Researcher: This site mixes hydrophobic side chains with acidic and polar ones across strands and loops, so a binder has to cover greasy surface without stranding charges. The target is a DUF2262 domain-containing protein from Paenibacillus, and the binder is a nanobody.

Target sequence: MNNVEIQDEFWGMIVKDRDIDLYTCRKLLKGEEIEVAFMPDEDDLHEVIEYAKEIFSHLEENDMAFREYAADEVLNHCREYIVEGAVITKEELANRMWIESFSVGSGKSFDLSYNDDGICGNHIIMVFVDEQGEPCGVDIAG

Starting nanobody: QVQLQESGGGLVQPGGSLRLSCAASGTIFRSYYMGWYRQAPGKERELVASINMQDHTIYAESVEGRFTISRDNVKNTLYLQMNSLKPEDTAMYYCRDFSPRSWGQGTQVTVSS

The predicted pose of the binder on its target:
């Protein structure tokens, strides 16, 4: 019935779901509150949490490479989701994206969820990143 | 707020198949984990299947090999393909979004000859 709460020095309160292997918390990134999800599966939760700190630190400094990858993928392969009448360059789309959440799975895989200032309407742009840290796909969600 | 609506339930004979759908609507969100639960009369609600954002799936032992969970992120729709149905699969089936935590109202599945 009740979820388990875990206190972490960096992440604050982390909530574990009762039924599935899902841990969530909220954290301020550049003054904005984002959601972070940890899905360790068979990995040690501590390892996932520590890797998530590396991801967070990177996002604090610069996530432009991920935004540029996503913008390129959207403009080349997902153009049907761009609102009618919008004419936008890769640079313009990348510069209008901001992170809302990210999740870290097993094996150092992770994904980033970006708001795009309404360019794709009520959708959100997801970037999947492999265990080598390379963006490996984009999906439109929402 | 996410609103979940199940469909696709009904009456089916043993050995038959059904496909449940769960449409999610509301404000922009992403679902790191979704799943199907069921509740038979006089029993507690139990997890049947779950799927995360990376398409990792978990099934209850009683349905493994017969049920398949899947999703469409663009349409925010979750599916449960149920094959080789048995009378013990009779239950109200609920869709759940684990984050944010939301439940559907359920769709009845009845397996009877």
């Amino acid at each position: 019935m009740n979820n388990v709460e875990i206190q972490d020095e960096f992440w604050g309160m982390i909530v574990k779901d009762r039924d599935i292997d899902l841990y969530t918390c909220r954290k301020l990134l550049k003054g904005e509150e984002i959601e972070v999800a940890f899905m360790p599966d068979e990995d040690d939760l501590h390892e996932v949490i520590e890797y998530a700190k590396e991801i967070f630190s990177h996002l604090e400094e610069n996530d432009m490479a991920f935004r540029e990858y996503a913008a390129d993928e959207v403009l080349n392969h997902c153009r049907e989701y761009i609102v009618e009448g919008a004419v936008i360059t890769k640079e313009e789309l990348a510069n209008r994206m901001w992170i809302e959440s990210f999740s870290v799975g097993s094996g150092k895989s992770f994904d980033l969820s970006y708001n795009d200032d309404g360019i794709c309407g009520n959708h959100i742009i997801m970037v999947f990143v492999d265990e080598q840290g390379e963006p490996c796909g984009v999906d439109i969600a929402g | 707020q996410v609103q979940l609506q199940e469909s696709g339930g009904g009456l089916v004979q043993p050995g038959g198949s059904l496909r449940l759908s769960c449409a999610a609507s509301g404000t922009i969100f992403r679902s790191y984990y979704m799943g199907w639960y069921r509740q038979a009369p006089g029993k507690e609600r139990e997890l049947v299947a779950s799927i995360n954002m990376q398409d990792h799936t978990i099934y209850a032992e009683s349905v493994e090999g017969r049920f398949t969970i899947s999703r469409d992120n663009v349409k925010n729709t979750l599916y449960l393909q149920m094959n080789s149905l048995k009378p013990e699969d009779t239950a109200m089936y609920y869709c759940r979004d684990f984050s944010p935590r939301s439940w559907g109202q359920g769709t009845q599945v009845t397996v009877s000859s």

Modeller: Every structure and binding effect here is computed, not measured. Numbering runs sequentially along each chain, without an antibody scheme.

Researcher: The first trial makes Tyr32Glu, Gln54Arg, Arg96Tyr and Phe98Ala in the nanobody. What happens?

Modeller: Predicted binding is weaker than at the start, and no reliable pose emerges. Originally, Arg96 in CDR3 forms salt bridges with target Asp17 and Asp19, while Tyr32 and Phe98 supply aromatic packing. Losing these may matter, but blame cannot be divided.

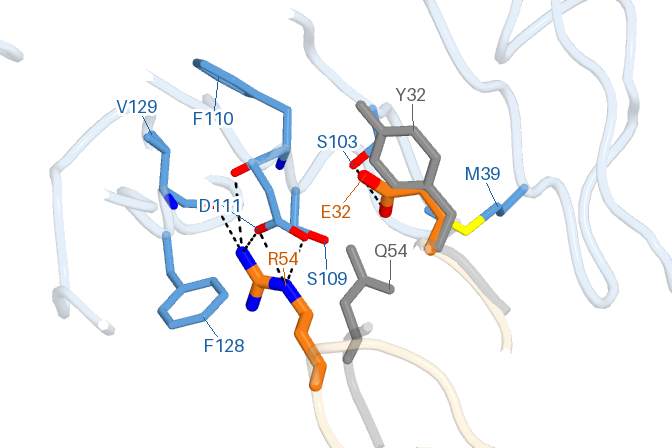
Tyr32Glu and Gln54Arg near target Met39, Ser103 and Asp111, with old side chains gray, new ones orange and target residues blue. Dashes in these pictures mark polar contacts in a single prediction; the text goes by what most predictions agree on, which may be fewer bonds.

Researcher: What about Asn52Pro in CDR2?

Modeller: Predicted binding is essentially unchanged, so the start remains the running best. Proline gives up asparagine's contact with target Met39, while framework Asn73 gains contacts with target Ala141 and Gly142, perhaps compensating.

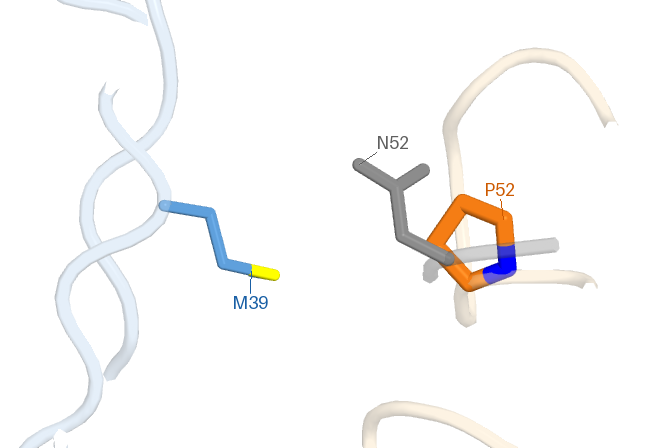
Asn52Pro beside target Met39.

Researcher: And Phe98Leu?

Modeller: It is predicted to impair binding and is dropped. Phenylalanine rests against target Asp17 and Ile20; with leucine, the complex cannot be placed confidently. Hydrophobicity alone seems insufficient, and the broad ring may matter.

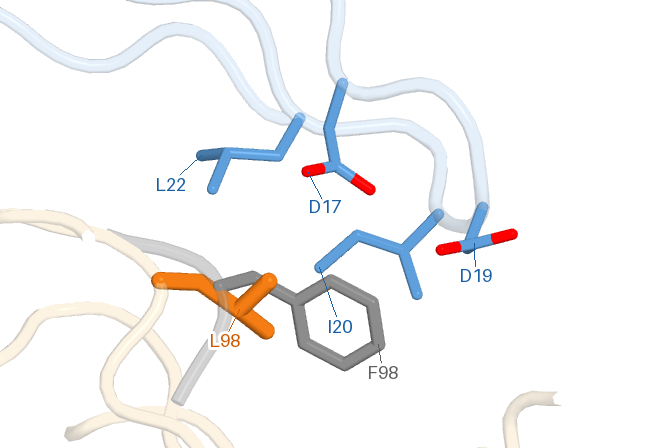
Phe98Leu with target Asp17, Asp19, Ile20 and Leu22.

Researcher: How do Tyr32His and Gln54Arg fare together?

Modeller: Predicted binding is stronger, and both are kept. Gln54 hydrogen-bonds to target Ser109, whereas the longer arginine pairs with target Asp111, hydrogen-bonds to the Phe110 backbone and lies against Phe128. In CDR1, His32 trades tyrosine's contacts around target Ala37 and Ser101 for Met126 and Ala141. Arginine looks well matched, though the pair shares the credit.

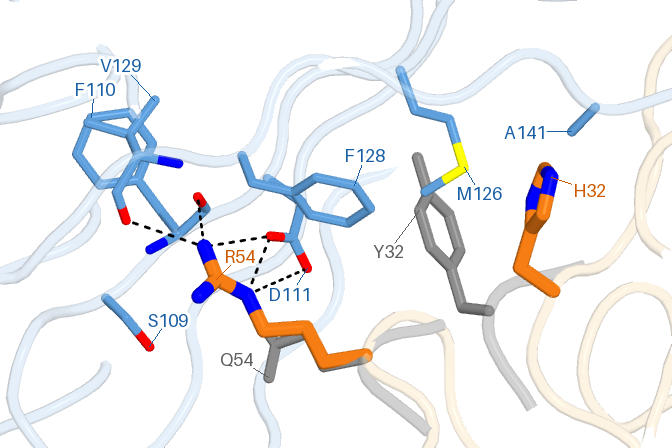
Tyr32His and Gln54Arg, with the old binder laid onto the new pose, near target Phe110, Asp111, Met126 and Phe128.

Researcher: Then His32Phe with Arg101Asp?

Modeller: This is expected to be a stronger binder and becomes the running best. The pose shifts, and Phe32 settles onto target Glu35, Ala37, Ser101 and Ser103, a strand surface that plausibly suits a flat, nonpolar ring. The binder's Arg101 only grazes the target and Asp101 makes no lasting contact, although lower positive charge could contribute.

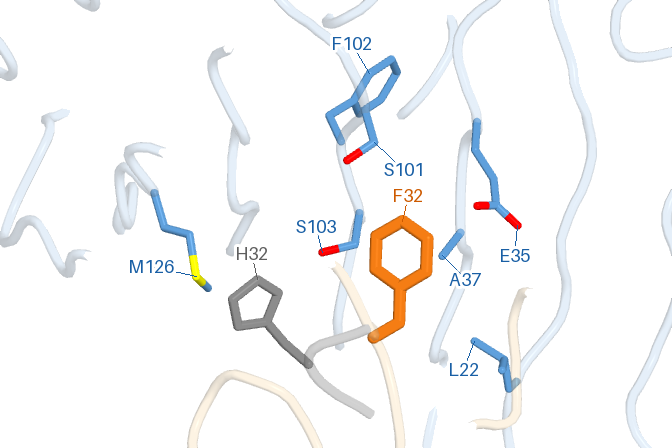
His32Phe among target Glu35, Ala37, Ser101 and Ser103.

Researcher: What comes of Phe29Trp, Ser50Asn, Arg54Gln and Arg96Leu?

Modeller: Predicted binding is far weaker, with no trustworthy pose, so the set is discarded. Neutral replacements cannot reproduce either arginine's salt bridges to the target's aspartates, a likely cost, though the other substitutions may contribute.

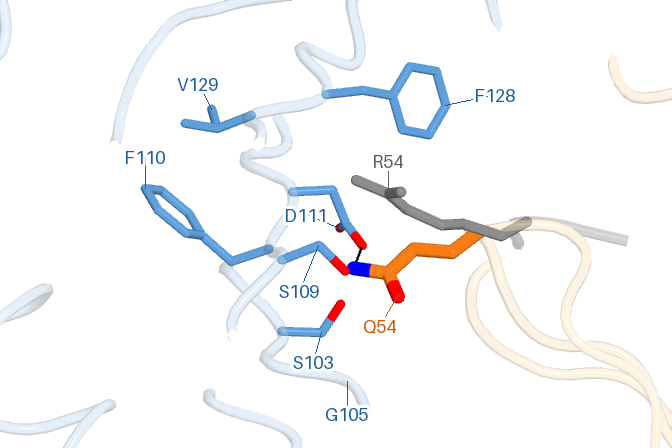
Arg54Gln near target Phe110, Asp111 and Phe128.

Researcher: And Phe29Tyr, Tyr33Trp, Arg54Lys and Arg96Gln?

Modeller: These are predicted to impair binding severely, and none is kept. The pose is too uncertain to read. Position 96 again loses its charge, and tryptophan may crowd target Ile20, Leu22 and Met39, where Tyr33 sits.

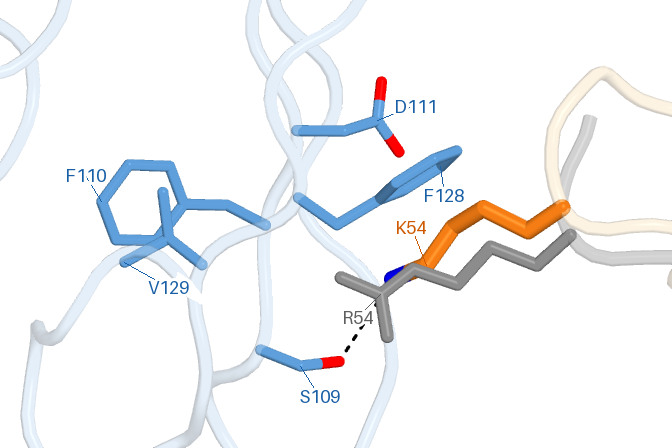
Arg54Lys near target Phe110, Asp111 and Val129.

Researcher: What do Phe29Leu, Arg30Pro, His56Lys and Ile58Lys do?

Modeller: They are predicted to improve binding, and all carry forward. In CDR2, both lysines form salt bridges with target Asp41, where their predecessors make no steady contact. Pro30 gives up arginine's salt bridge with target Glu100 but packs against Ser113 and Ile124. Leu29 leaves target Gly142 and just brushes Glu100. The added charge pairing may help, but it is not tested alone.

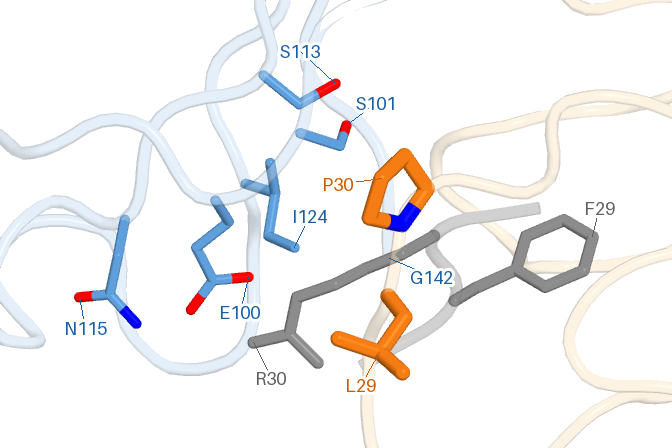
Arg30Pro and Phe29Leu near target Glu100, Ser113, Ile124 and Gly142.

Researcher: What does Arg54Glu do by itself?

Modeller: Predicted binding is weaker, so arginine stays. Glutamate hydrogen-bonds to target Ser109, but loses the backbone bonds to Phe110 and Val129 and puts negative charge beside Asp111. Repulsion probably replaces attraction.

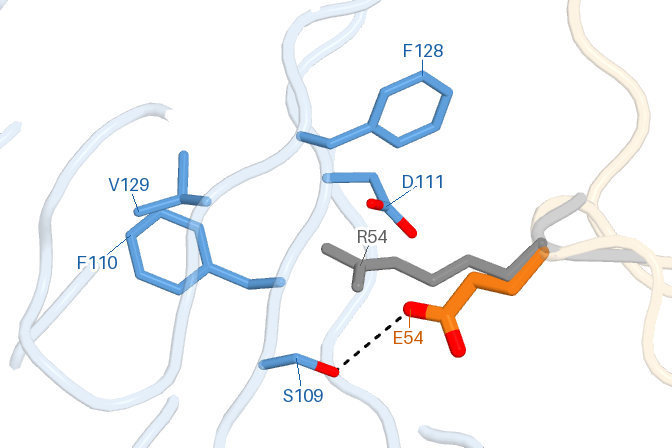
Arg54Glu with target Ser109, Phe110 and Asp111.

Researcher: How about Ser50Asp, Arg54Lys, Lys56Gly and Phe98Arg?

Modeller: That design is expected to be a much weaker binder and is set aside. It has no dependable pose. Removing Lys56's partnership with target Asp41, Phe98's ring and Arg54's hydrogen-bonding head could each hurt.

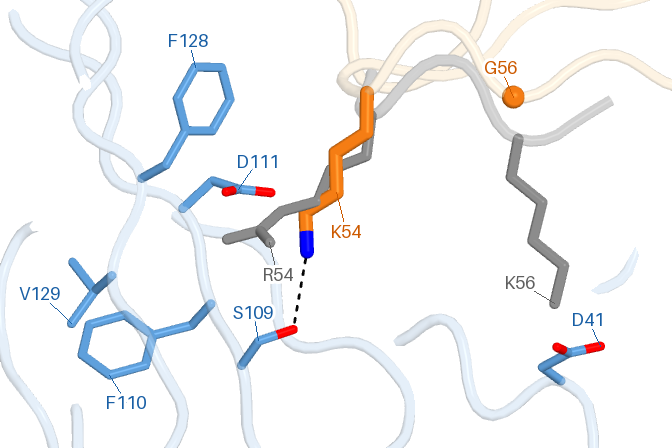
Arg54Lys and Lys56Gly near target Asp41, Phe110 and Asp111.

Researcher: And Arg54Tyr alone?

Modeller: It is predicted to impair binding, leaving the running best unchanged. Tyrosine hydrogen-bonds to target Ser103 and Asp111 and touches Met39 and Gly105. These neutral contacts apparently cannot replace arginine's salt bridge and its hold on the Phe110 and Val129 backbone.

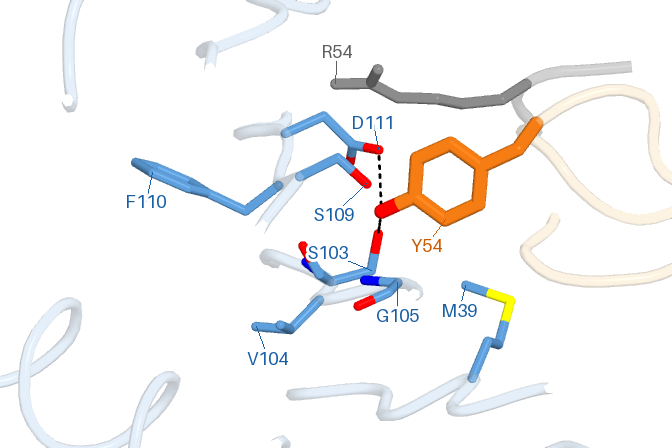
Arg54Tyr among target Met39, Ser103, Gly105 and Asp111.

Researcher: What follows from Tyr33Trp, Met53Ser, Phe98Leu and Ser99Tyr?

Modeller: Predicted binding is far weaker, and none is retained. Trp33 keeps target Ile20 but loses Leu22 and Met39. Ser53 hydrogen-bonds to target Asp111 but forfeits methionine's packing on Met126. Leu98 moves from target Asp17 and Ile20 to Leu22, and Tyr99 leans on Glu35 instead of hydrogen-bonding to it. Poorer hydrophobic fit seems likely, and Phe98Leu is already unfavorable alone.

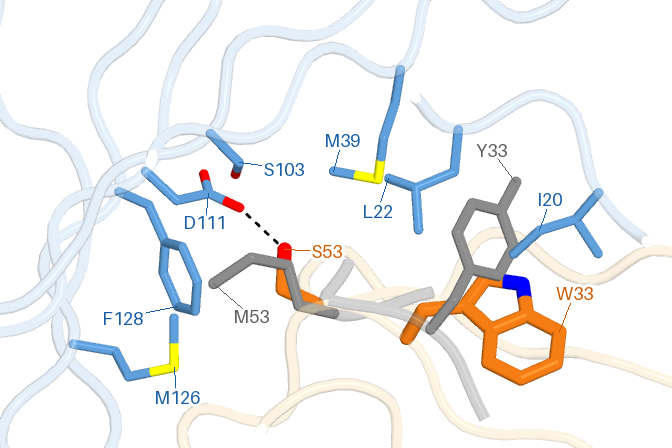
Met53Ser and Tyr33Trp near target Ile20, Leu22, Asp111 and Met126.

Researcher: What about Pro100Arg in CDR3?

Modeller: This substitution is predicted to improve binding and joins the running best. Proline has no stable contact, whereas arginine forms a salt bridge with target Glu35, and the binder's Ser99 loses its hydrogen bond there. Leu29 also gains packing on target Glu35, Ser101 and Ile124, so the benefit may extend beyond charge pairing.

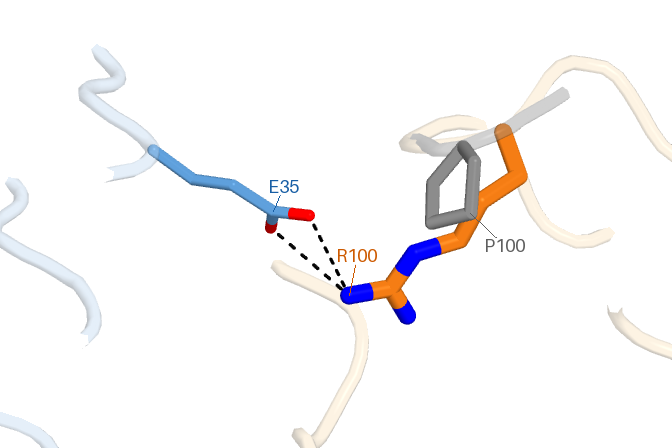
Pro100Arg beside target Glu35.

Researcher: And Leu29Ala with Arg54Lys?

Modeller: The pair is expected to give a weaker binder and is dropped. Alanine scarcely reaches the surface leucine covers, and lysine only skims target Asp111, without arginine's backbone bonds. Arg100's salt bridge to target Glu35 also disappears. Charge alone may not suffice at 54, though alanine clouds that inference.

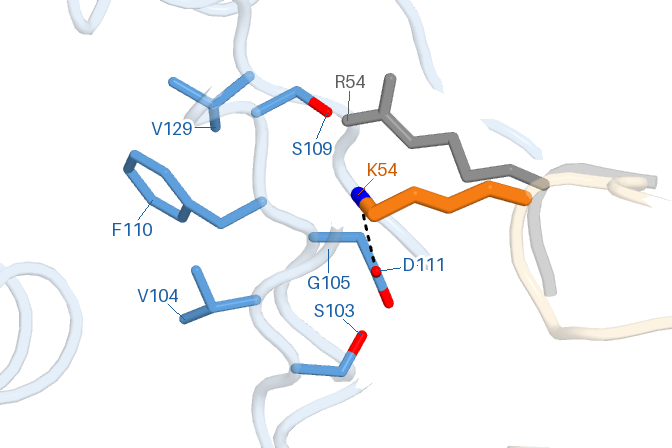
Arg54Lys near target Gly105, Ser109 and Asp111.

Researcher: How do Tyr33Val and Ser99Thr fare?

Modeller: Predicted binding is stronger, and both are adopted. Valine keeps target Ile20 and Leu22 while releasing Met39, and Thr99 lightly touches target Glu35, where serine now has no steady contact. The binder's Phe32 gains target Phe102. A smaller neighbor may let that ring seat better, but the contacts do not clearly explain the gain.

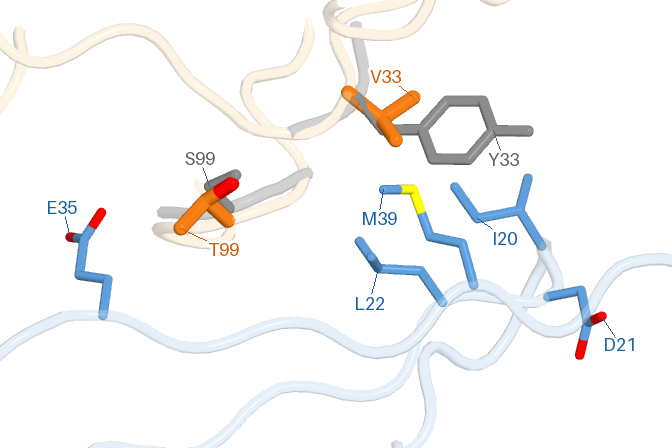
Tyr33Val and Ser99Thr with target Ile20, Leu22, Glu35 and Met39.

Researcher: What about Phe32Asn with Arg100Lys?

Modeller: They are predicted to impair binding greatly and are not kept. Lys100 preserves the salt bridge with target Glu35, but Asn32 loses all the ring's packing, and Leu29 loses much of its own. That points toward the missing ring, without isolating it.

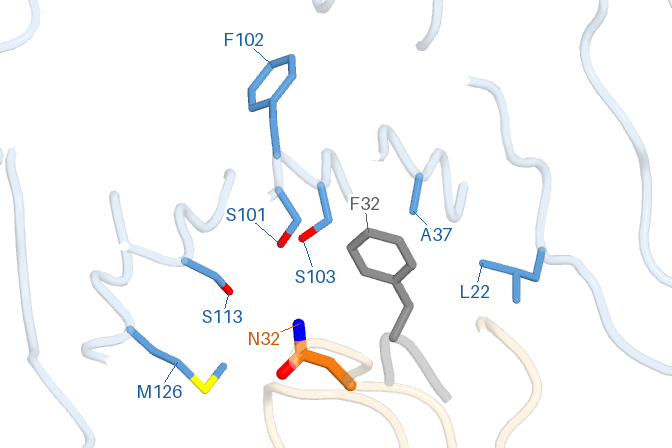
Phe32Asn near target Ala37, Ser101, Phe102 and Ser103.

Researcher: Which design is best overall?

Modeller: The one reached with Tyr33Val and Ser99Thr. Its predicted binding is far stronger than the start's, and its interface is modelled confidently. Lys58's salt bridge is absent there, while the binder's Asp101 pairs with target Arg18.

Final nanobody: QVQLQESGGGLVQPGGSLRLSCAASGTILPSFVMGWYRQAPGKERELVASINMRDKTKYAESVEGRFTISRDNVKNTLYLQMNSLKPEDTAMYYCRDFTRDSWGQGTQVTVSS

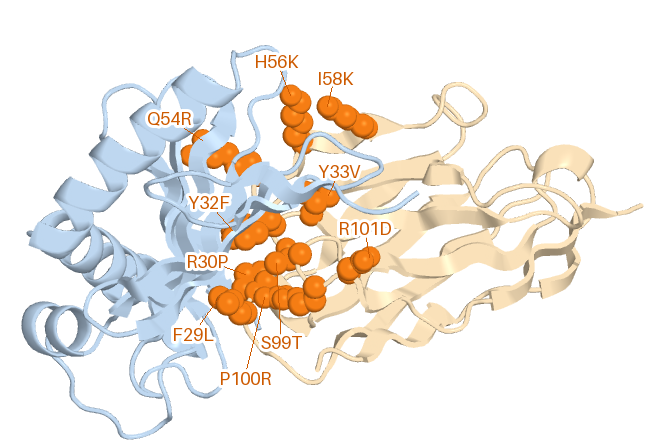
The whole final complex, with the target pale blue, the binder pale orange and side chains that differ from the start as orange spheres.

Researcher: So what does this target want?

Modeller: The predictions favor nonpolar packing flanked by positive charges that reach particular carboxylates. Single substitutions support Arg54 at target Asp111 and the nearby backbone, Arg100 at Glu35, and Phe98 against Asp17 and Ile20. Grouped substitutions suggest keeping Arg96 for target Asp17 and Asp19, Lys56 for Asp41, Phe32 on the strands, Met53 on Met126, Leu29 and Pro30 around Ile124, and a compact Val33 by Ile20 and Leu22. They argue against glutamate or tyrosine at 54 and leucine at 98 and, less certainly, against lysine at 54, a neutral residue at 96, tryptophan at 33 or a small polar side chain at 32.